The binder covers a stretch of molybdenum cofactor guanylyltransferase from Kordiimonas where an exposed strand edge runs between helices and loops, offering backbone hydrogen bonds, hydrophobic patches and scattered charges. All structures and outcomes here are computed predictions, and none has been measured.

The target: MIPKEPVGLILAGGMSQRMGEDKARICFHGIPMLARARKLLELAGIHDVIVLGPPSDRLHQDAYPGPARAICNWLQAQVNTQDILVIPVDMPALKPETLALLRSVPGGAYFQNQYLPFYAPCAQLPAHEAPPARMLHLVEALRLKALDIPSHLRQQLTNVNTPGALEQLEAVTKPNNCG

The starting minibinder: MQFNAYIESEDGIRYAYHFKSLDAAIEFLREELERARREGISDVRVYIKFRKGKKIEEIRFSDSRRRR

The predicted pose of the binder on its target:
């Protein structure tokens, strides 16, 4: 059975206070984070891309519900199961081969204690249930397999949450792949 | 009812925002269109998708805008 192409979901919320600006616009090696995330999905063969970002409600502007709630809200609005590959916008060193590893797991996968990125074929959440507020509960509800993180992938799974983390990661990585 | 407001840019990226009311989704999209206009961004499509039973309905706000 050949898996069909998933929808790529890019999580773009949740960094503005720590970075002082919209994290989708912060540059890594001169390329905006969102542009890098989109190029990553393109290189992984994923062309149906949706960015999940703030705000979710005008009356509560700037309130990002967190990654688990954002994903669940999107899933619960669908009528059919969805094949999804979910990546955070703040992992600029992530590479297509790591996404291919997740996609190789029947039933879907995430990395132990990392929770993002993850692959979930045939994802569905009932519209009547309260959405999980934490990523652990989401990956459990989707019945995804937890993979150990191979040591050679740890740098790729680095979140950039502060300007210092950005500078440190840039210092140990090469500029490549302009979007 | 749950509403996903979408903003689609010229390069094909779709931004999705979740709302619990249609009025909130409409007001949000109007503000985003106004912001795009002020920033000189002209090729923006906006629409709302929502679940109605077993079907997805779509409301397009930029049907009268150029789409090429």
């Amino acid at each position: 059975m050949i898996p069909k192409e998933p929808v790529g979901l890019i999580l773009a919320g949740g960094m503005s206070q720590r970075m002082g600006e919209d994290k989708a616009r912060i540059c890594f090696h001169g390329i905006p984070m969102l542009a890098r995330a989109r190029k990553l999905l393109e290189l992984a063969g994923i062309h149906d891309v949706i960015v999940l970002g703030p705000p979710s409600d005008r009356l509560h502007q700037d309130a990002y519900p967190g990654p688990a709630r954002a994903i669940c809200n999107w899933l619960q609005a669908q009528v059919n199961t969805q094949d999804i590959l979910v990546i955070p916008v703040d992992m600029p060193a992530l590479k297509p081969e790591t996404l291919a590893l997740l996609r190789s797991v029947p039933g879907g996968a995430y990395f132990q204690n990392q929770y993002l990125p993850f692959y979930a074929p045939c994802a569905q959440l009932p519209a009547h249930e309260a959405p999980p507020a934490r990523m652990l509960h989401l990956v459990e509800a989707l019945r995804l397999k937890a993979l150990d993180i191979p040591s050679h992938l740890r740098q790729q799974l680095t979140n950039v949450n502060t300007p210092g983390a950005l500078e440190q990661l840039e210092a140990v990585t090469k500029p490549n792949n302009c979007g | 009812m749950q509403f996903n407001a979408y903003i689609e840019s010229e390069d094909g990226i779709r931004y999705a925002y979740h709302f619990k009311s249609l009025d909130a989704a409409i007001e949000f999209l109007r503000e985003e269109l106004e912001r795009a206009r002020r920033e000189g961004i002209s090729d923006v499509r906006v629409y709302i998708k929502f679940r109605k039973g077993k079907k997805i309905e779509e409301i397009r706000f930029s049907d009268s805008r150029r789409r090429r």

The binder's second strand pairs with the target's strand at Val51, while its first strand reaches the target's helix at Trp74. Each mutant is built on the running best and compared with it. Swapped residues are always the binder's, and their contact partners are the target's.

Asn4→Trp + Phe28→Tyr is predicted to boost binding. On the first strand, Asn4 only grazes the target, whereas the broad indole lies against Leu52, Asn73 and Trp74. In the binder's helix, Tyr28 reaches Leu59, where phenylalanine had no lasting partner. Either could help by burying more surface, and both go into the running best.

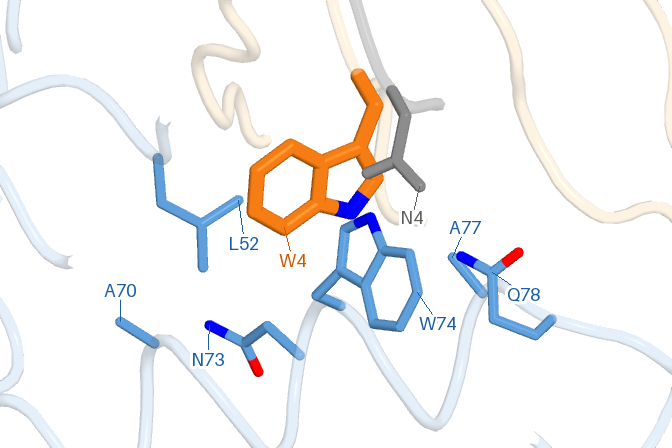
Asn4→Trp near the target's Leu52, Asn73 and Trp74, with the old side chain gray, the new one orange and target residues blue. Only one of the repeated predictions is pictured each time, with dashes for its possible hydrogen bonds; the text follows the consensus of the predictions, so the two can differ.

Glu27→Asp leaves predicted binding unchanged. Neither acid makes a sustained contact from this helical position, so shortening the side chain presumably costs nothing.

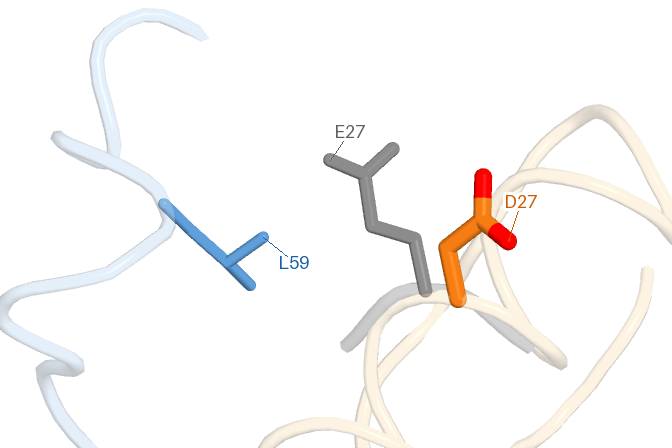
Glu27→Asp beside the target's Leu59.

With His18→Ser + Arg51→Leu, predicted binding holds steady. Serine on the second strand gives up histidine's contact with Asn73. On the third strand, leucine cannot replace arginine's hydrogen bonds to the backbone of Gln76 and Gln78. The binder's Tyr17 picks up Pro55, but whether that compensates is unclear.

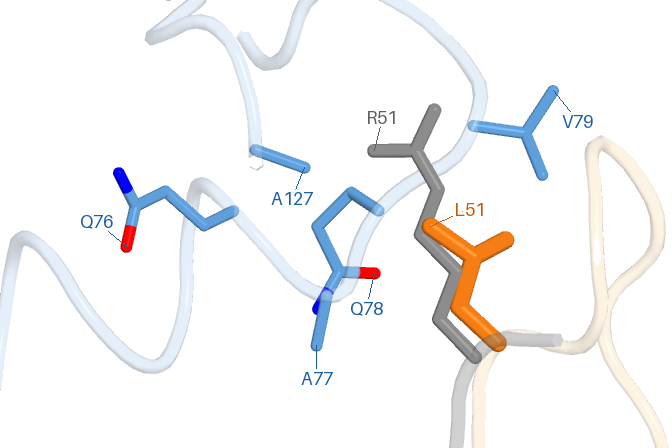
Arg51→Leu beside the target's Gln76, Ala77, Gln78 and Val79.

Gln2→Ile + Ile56→Gln also makes no appreciable difference to predicted binding. Position 2, near the amino terminus, loosens its hold on Asn73, and the polar Gln56 on the fourth strand only skims Val79, where isoleucine rested. These contacts appear peripheral.

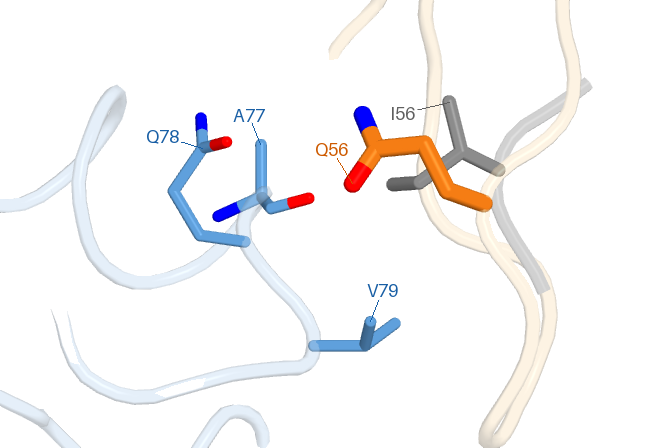
Ile56→Gln near the target's Ala77, Gln78 and Val79.

Arg14→Pro + Tyr15→Val is predicted to diminish binding sharply. Both lie in the pairing strand. Proline, with neither a charge nor an amide hydrogen, loses the Asp48 salt bridge, the backbone bond to Val49 and the packing on Ile50. Val15 keeps Val51 but drops tyrosine's hydrogen bond to Arg38. The binder shifts, and its Tyr6 and Asp11 lose their polar links to Trp74 and Arg38, suggesting disruption well beyond the swapped sites.

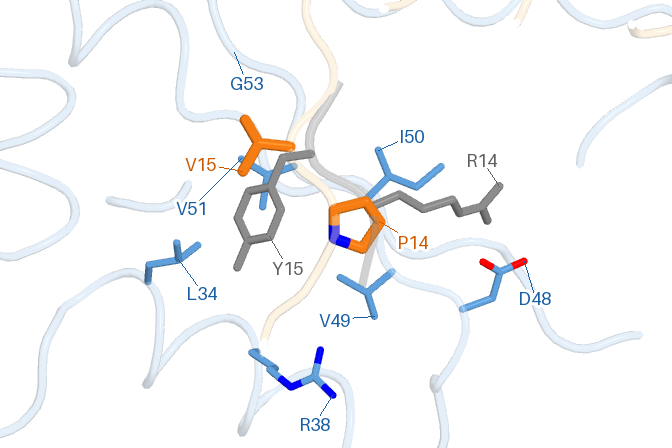
Arg14→Pro + Tyr15→Val along the target's Asp48 to Val51, with Leu34 and Arg38.

For Arg14→Lys + Ile48→Val, predicted binding stays about level. Lysine preserves the Asp48 salt bridge, the Ile50 packing and the backbone pairing, as suits another long, positive side chain. Position 48, on the binder's third strand, has no regular target contact either way.

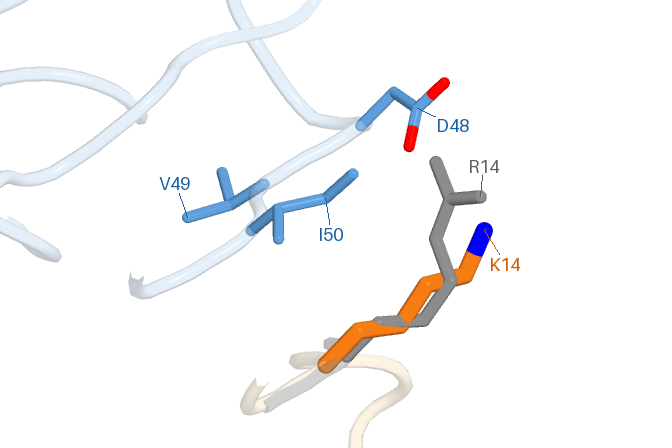
Arg14→Lys beside the target's Asp48, Val49 and Ile50.

Gln2→His + Asp11→Arg is predicted to diminish binding. His2 stays on Asn73 and adds a hydrogen bond to Gln76, but the charge reversal in the loop before the second strand removes the salt bridge to Arg38. That loss is a plausible cause, though neither swap is tested alone.

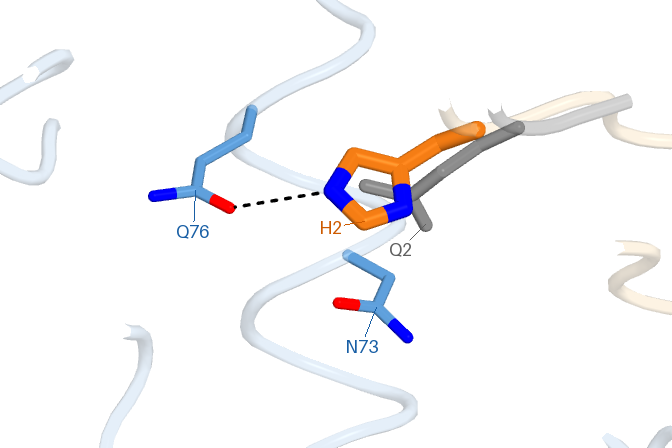
Gln2→His near the target's Asn73 and Gln76.

Gln2→Tyr on its own is predicted to diminish binding. The ring rests on Asn73 just as glutamine does, so the contacts do not explain the drop.

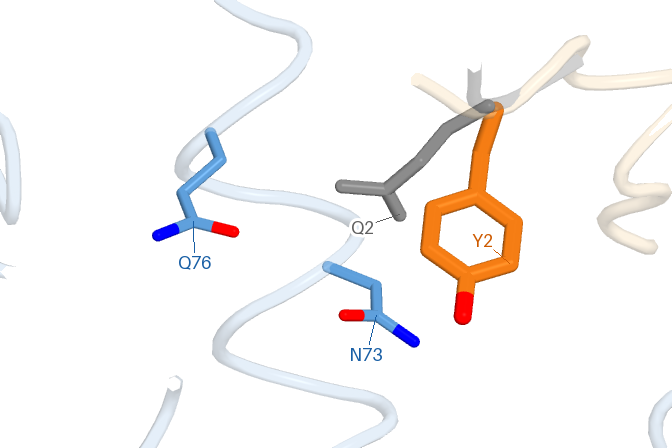
Gln2→Tyr near the target's Asn73 and Gln76.

Tyr6→Ile + Tyr28→Glu is predicted to diminish binding greatly. On the first strand, isoleucine lacks the hydroxyl and reach of tyrosine, and the hydrogen bond to Trp74 disappears. Glu28 trades packing on Leu59 for a salt bridge with Arg58, which apparently cannot make up for two lost aromatics.

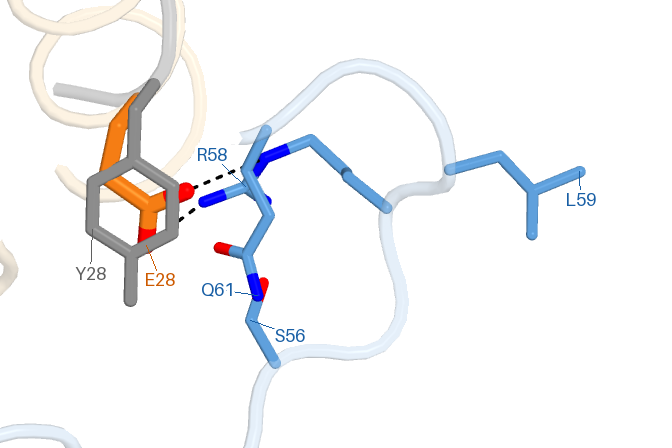
Tyr28→Glu near the target's Arg58 and Leu59.

Tyr15→Gln + Arg35→Glu has little effect on predicted binding. Gln15 loses the Arg38 hydrogen bond and only brushes Val51, while helical position 35 gives up a marginal contact with Arg58. Elsewhere, the binder's Tyr17 and Tyr28 gain contact with Pro55, perhaps offsetting the losses.

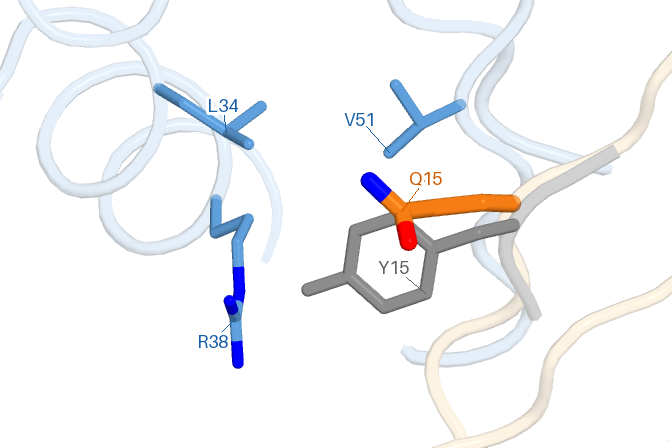
Tyr15→Gln among the target's Leu34, Arg38 and Val51.

Ala16→Lys + Tyr28→Glu is predicted to diminish binding severely, and no reliable bound arrangement emerges. Ala16 bonds through its backbone to Val51 and Gly53, where a long, charged side chain may not fit. However, Glu28 removes the ring on Leu59 and also featured in the earlier steep drop, so the blame cannot be divided.

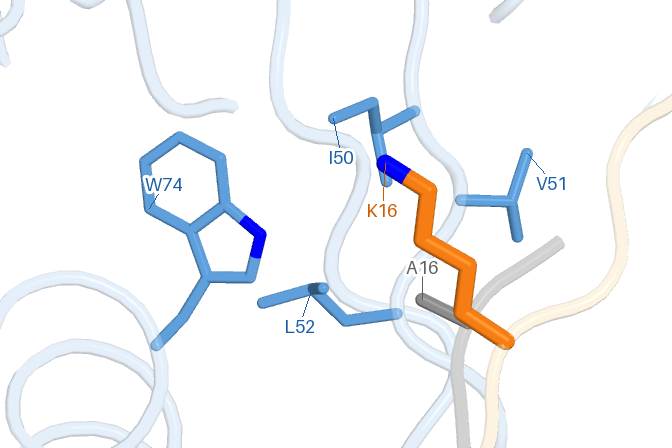
Ala16→Lys laid onto the earlier design's pose, near the target's Ile50, Val51, Leu52 and Trp74.

Ile13→Leu + Tyr28→Phe is predicted to boost binding. At the start of the second strand, leucine keeps Arg38 and Val49 and adds Leu34 and Val51, so its different branching may suit this largely hydrophobic patch. The restored Phe28 sits on Pro55 and His60 instead of Leu59. Although backbone bonds to Val49 and Gly53 lapse, the pair together improves on the running best and is carried forward.

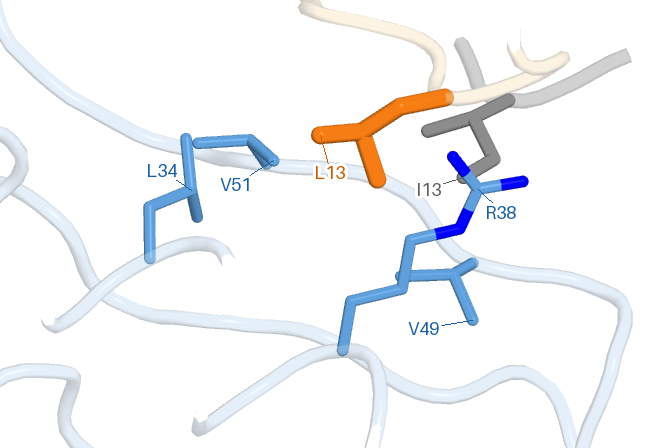
Ile13→Leu among the target's Leu34, Arg38, Val49 and Val51.

Tyr6→Ser + Arg51→Glu is predicted to diminish binding drastically, leaving no trustworthy model of the complex. Serine is probably too short to reach Trp74, and glutamate cannot donate arginine's hydrogen bonds to the Gln76 and Gln78 backbone. Leu51 was tolerated in another pairing, which points toward the missing tyrosine or the new negative charge.

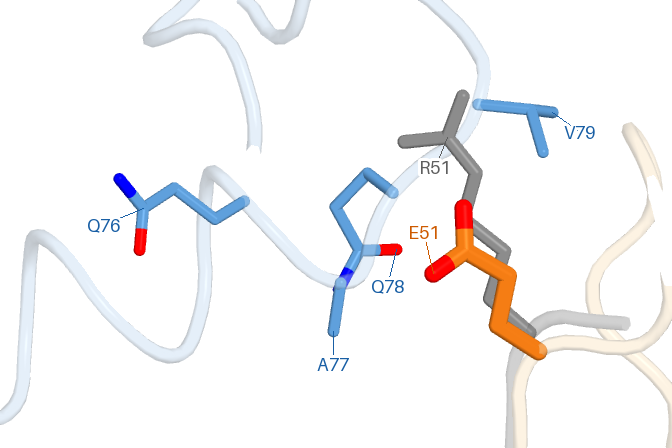
Arg51→Glu laid onto the earlier design's pose, beside the target's Gln76 to Val79.

Arg14→Lys, this time alone, is predicted to boost binding and joins the running best. Lysine keeps Asp48, Ile50 and Val51 and recovers the backbone bond to Val49. Arginine still had that bond when the swap was first tried, which may explain why no gain appeared then, though that mutant also carried Ile48→Val.

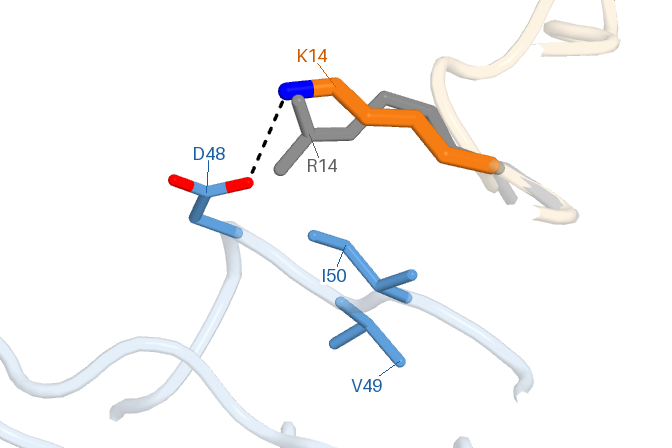
Arg14→Lys against the target's Asp48, Val49 and Ile50.

His18→Val is predicted to diminish binding. Histidine's backbone bond to Ala63 and packing on Asn73 give way to glancing contacts with Pro55 and Ser56. The binder shifts, pulling its Phe19 off Ala63 and its Phe28 off Pro55. Since serine was tolerated in an earlier pairing, valine's branched shape may matter more than the missing ring.

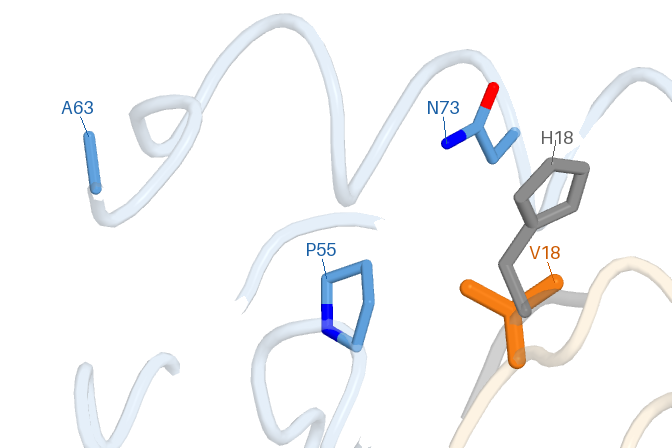
His18→Val near the target's Pro55, Ala63 and Asn73.

Lys14→Tyr + Tyr15→Phe is predicted to diminish binding markedly. Tyr14 retains the strand pairing and Ile50 but cannot form the Asp48 salt bridge, while Phe15 keeps tyrosine's contacts with Leu34 and Val51. The lost charge is the likelier cause, although the binder's Gln2, Leu13 and His18 also shed contacts.

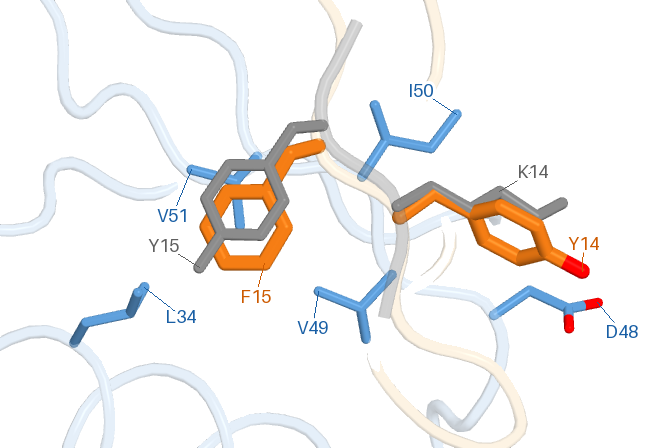
Lys14→Tyr + Tyr15→Phe along the target's Asp48 to Val51, with Leu34.

The best design overall carries Asn4→Trp + Ile13→Leu + Arg14→Lys, with position 28 back to phenylalanine. Its interface is confidently modelled, and it is predicted to bind far better than the start.

Its sequence: MQFWAYIESEDGLKYAYHFKSLDAAIEFLREELERARREGISDVRVYIKFRKGKKIEEIRFSDSRRRR

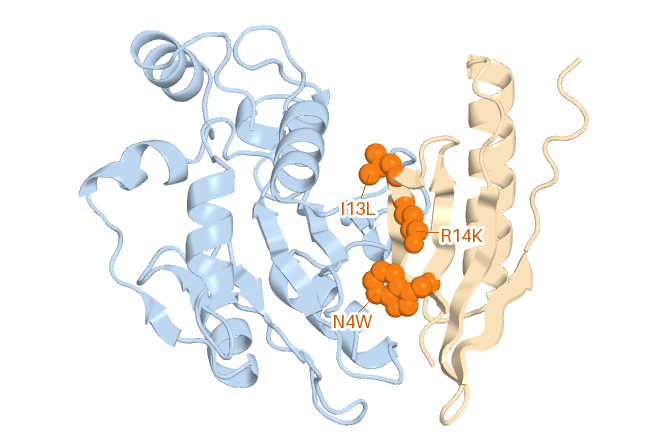
The final complex, with the target pale blue, the binder pale orange and side chains that differ from the start as orange spheres.

For this target, the predictions favor a binder strand paired with Val49 and Val51, carrying a positive side chain at position 14 for Asp48, lysine in the best design. Around it they favor leucine at 13 on the hydrophobic patch, a small alanine at 16 and an acid at 11 facing Arg38. Aromatics complete the interface: Trp4 against Leu52, Asn73 and Trp74, Tyr6 bonded to Trp74, and a ring at 28 on the loop from Pro55 to His60. Binder positions 27, 35, 48 and 56 appear more forgiving.

The predictions argue directly against tyrosine at 2 and valine at 18. On the less certain evidence of paired swaps, they also disfavor proline or tyrosine at 14, arginine at 11, lysine at 16, glutamate at 28 or 51, and smaller replacements for Tyr6.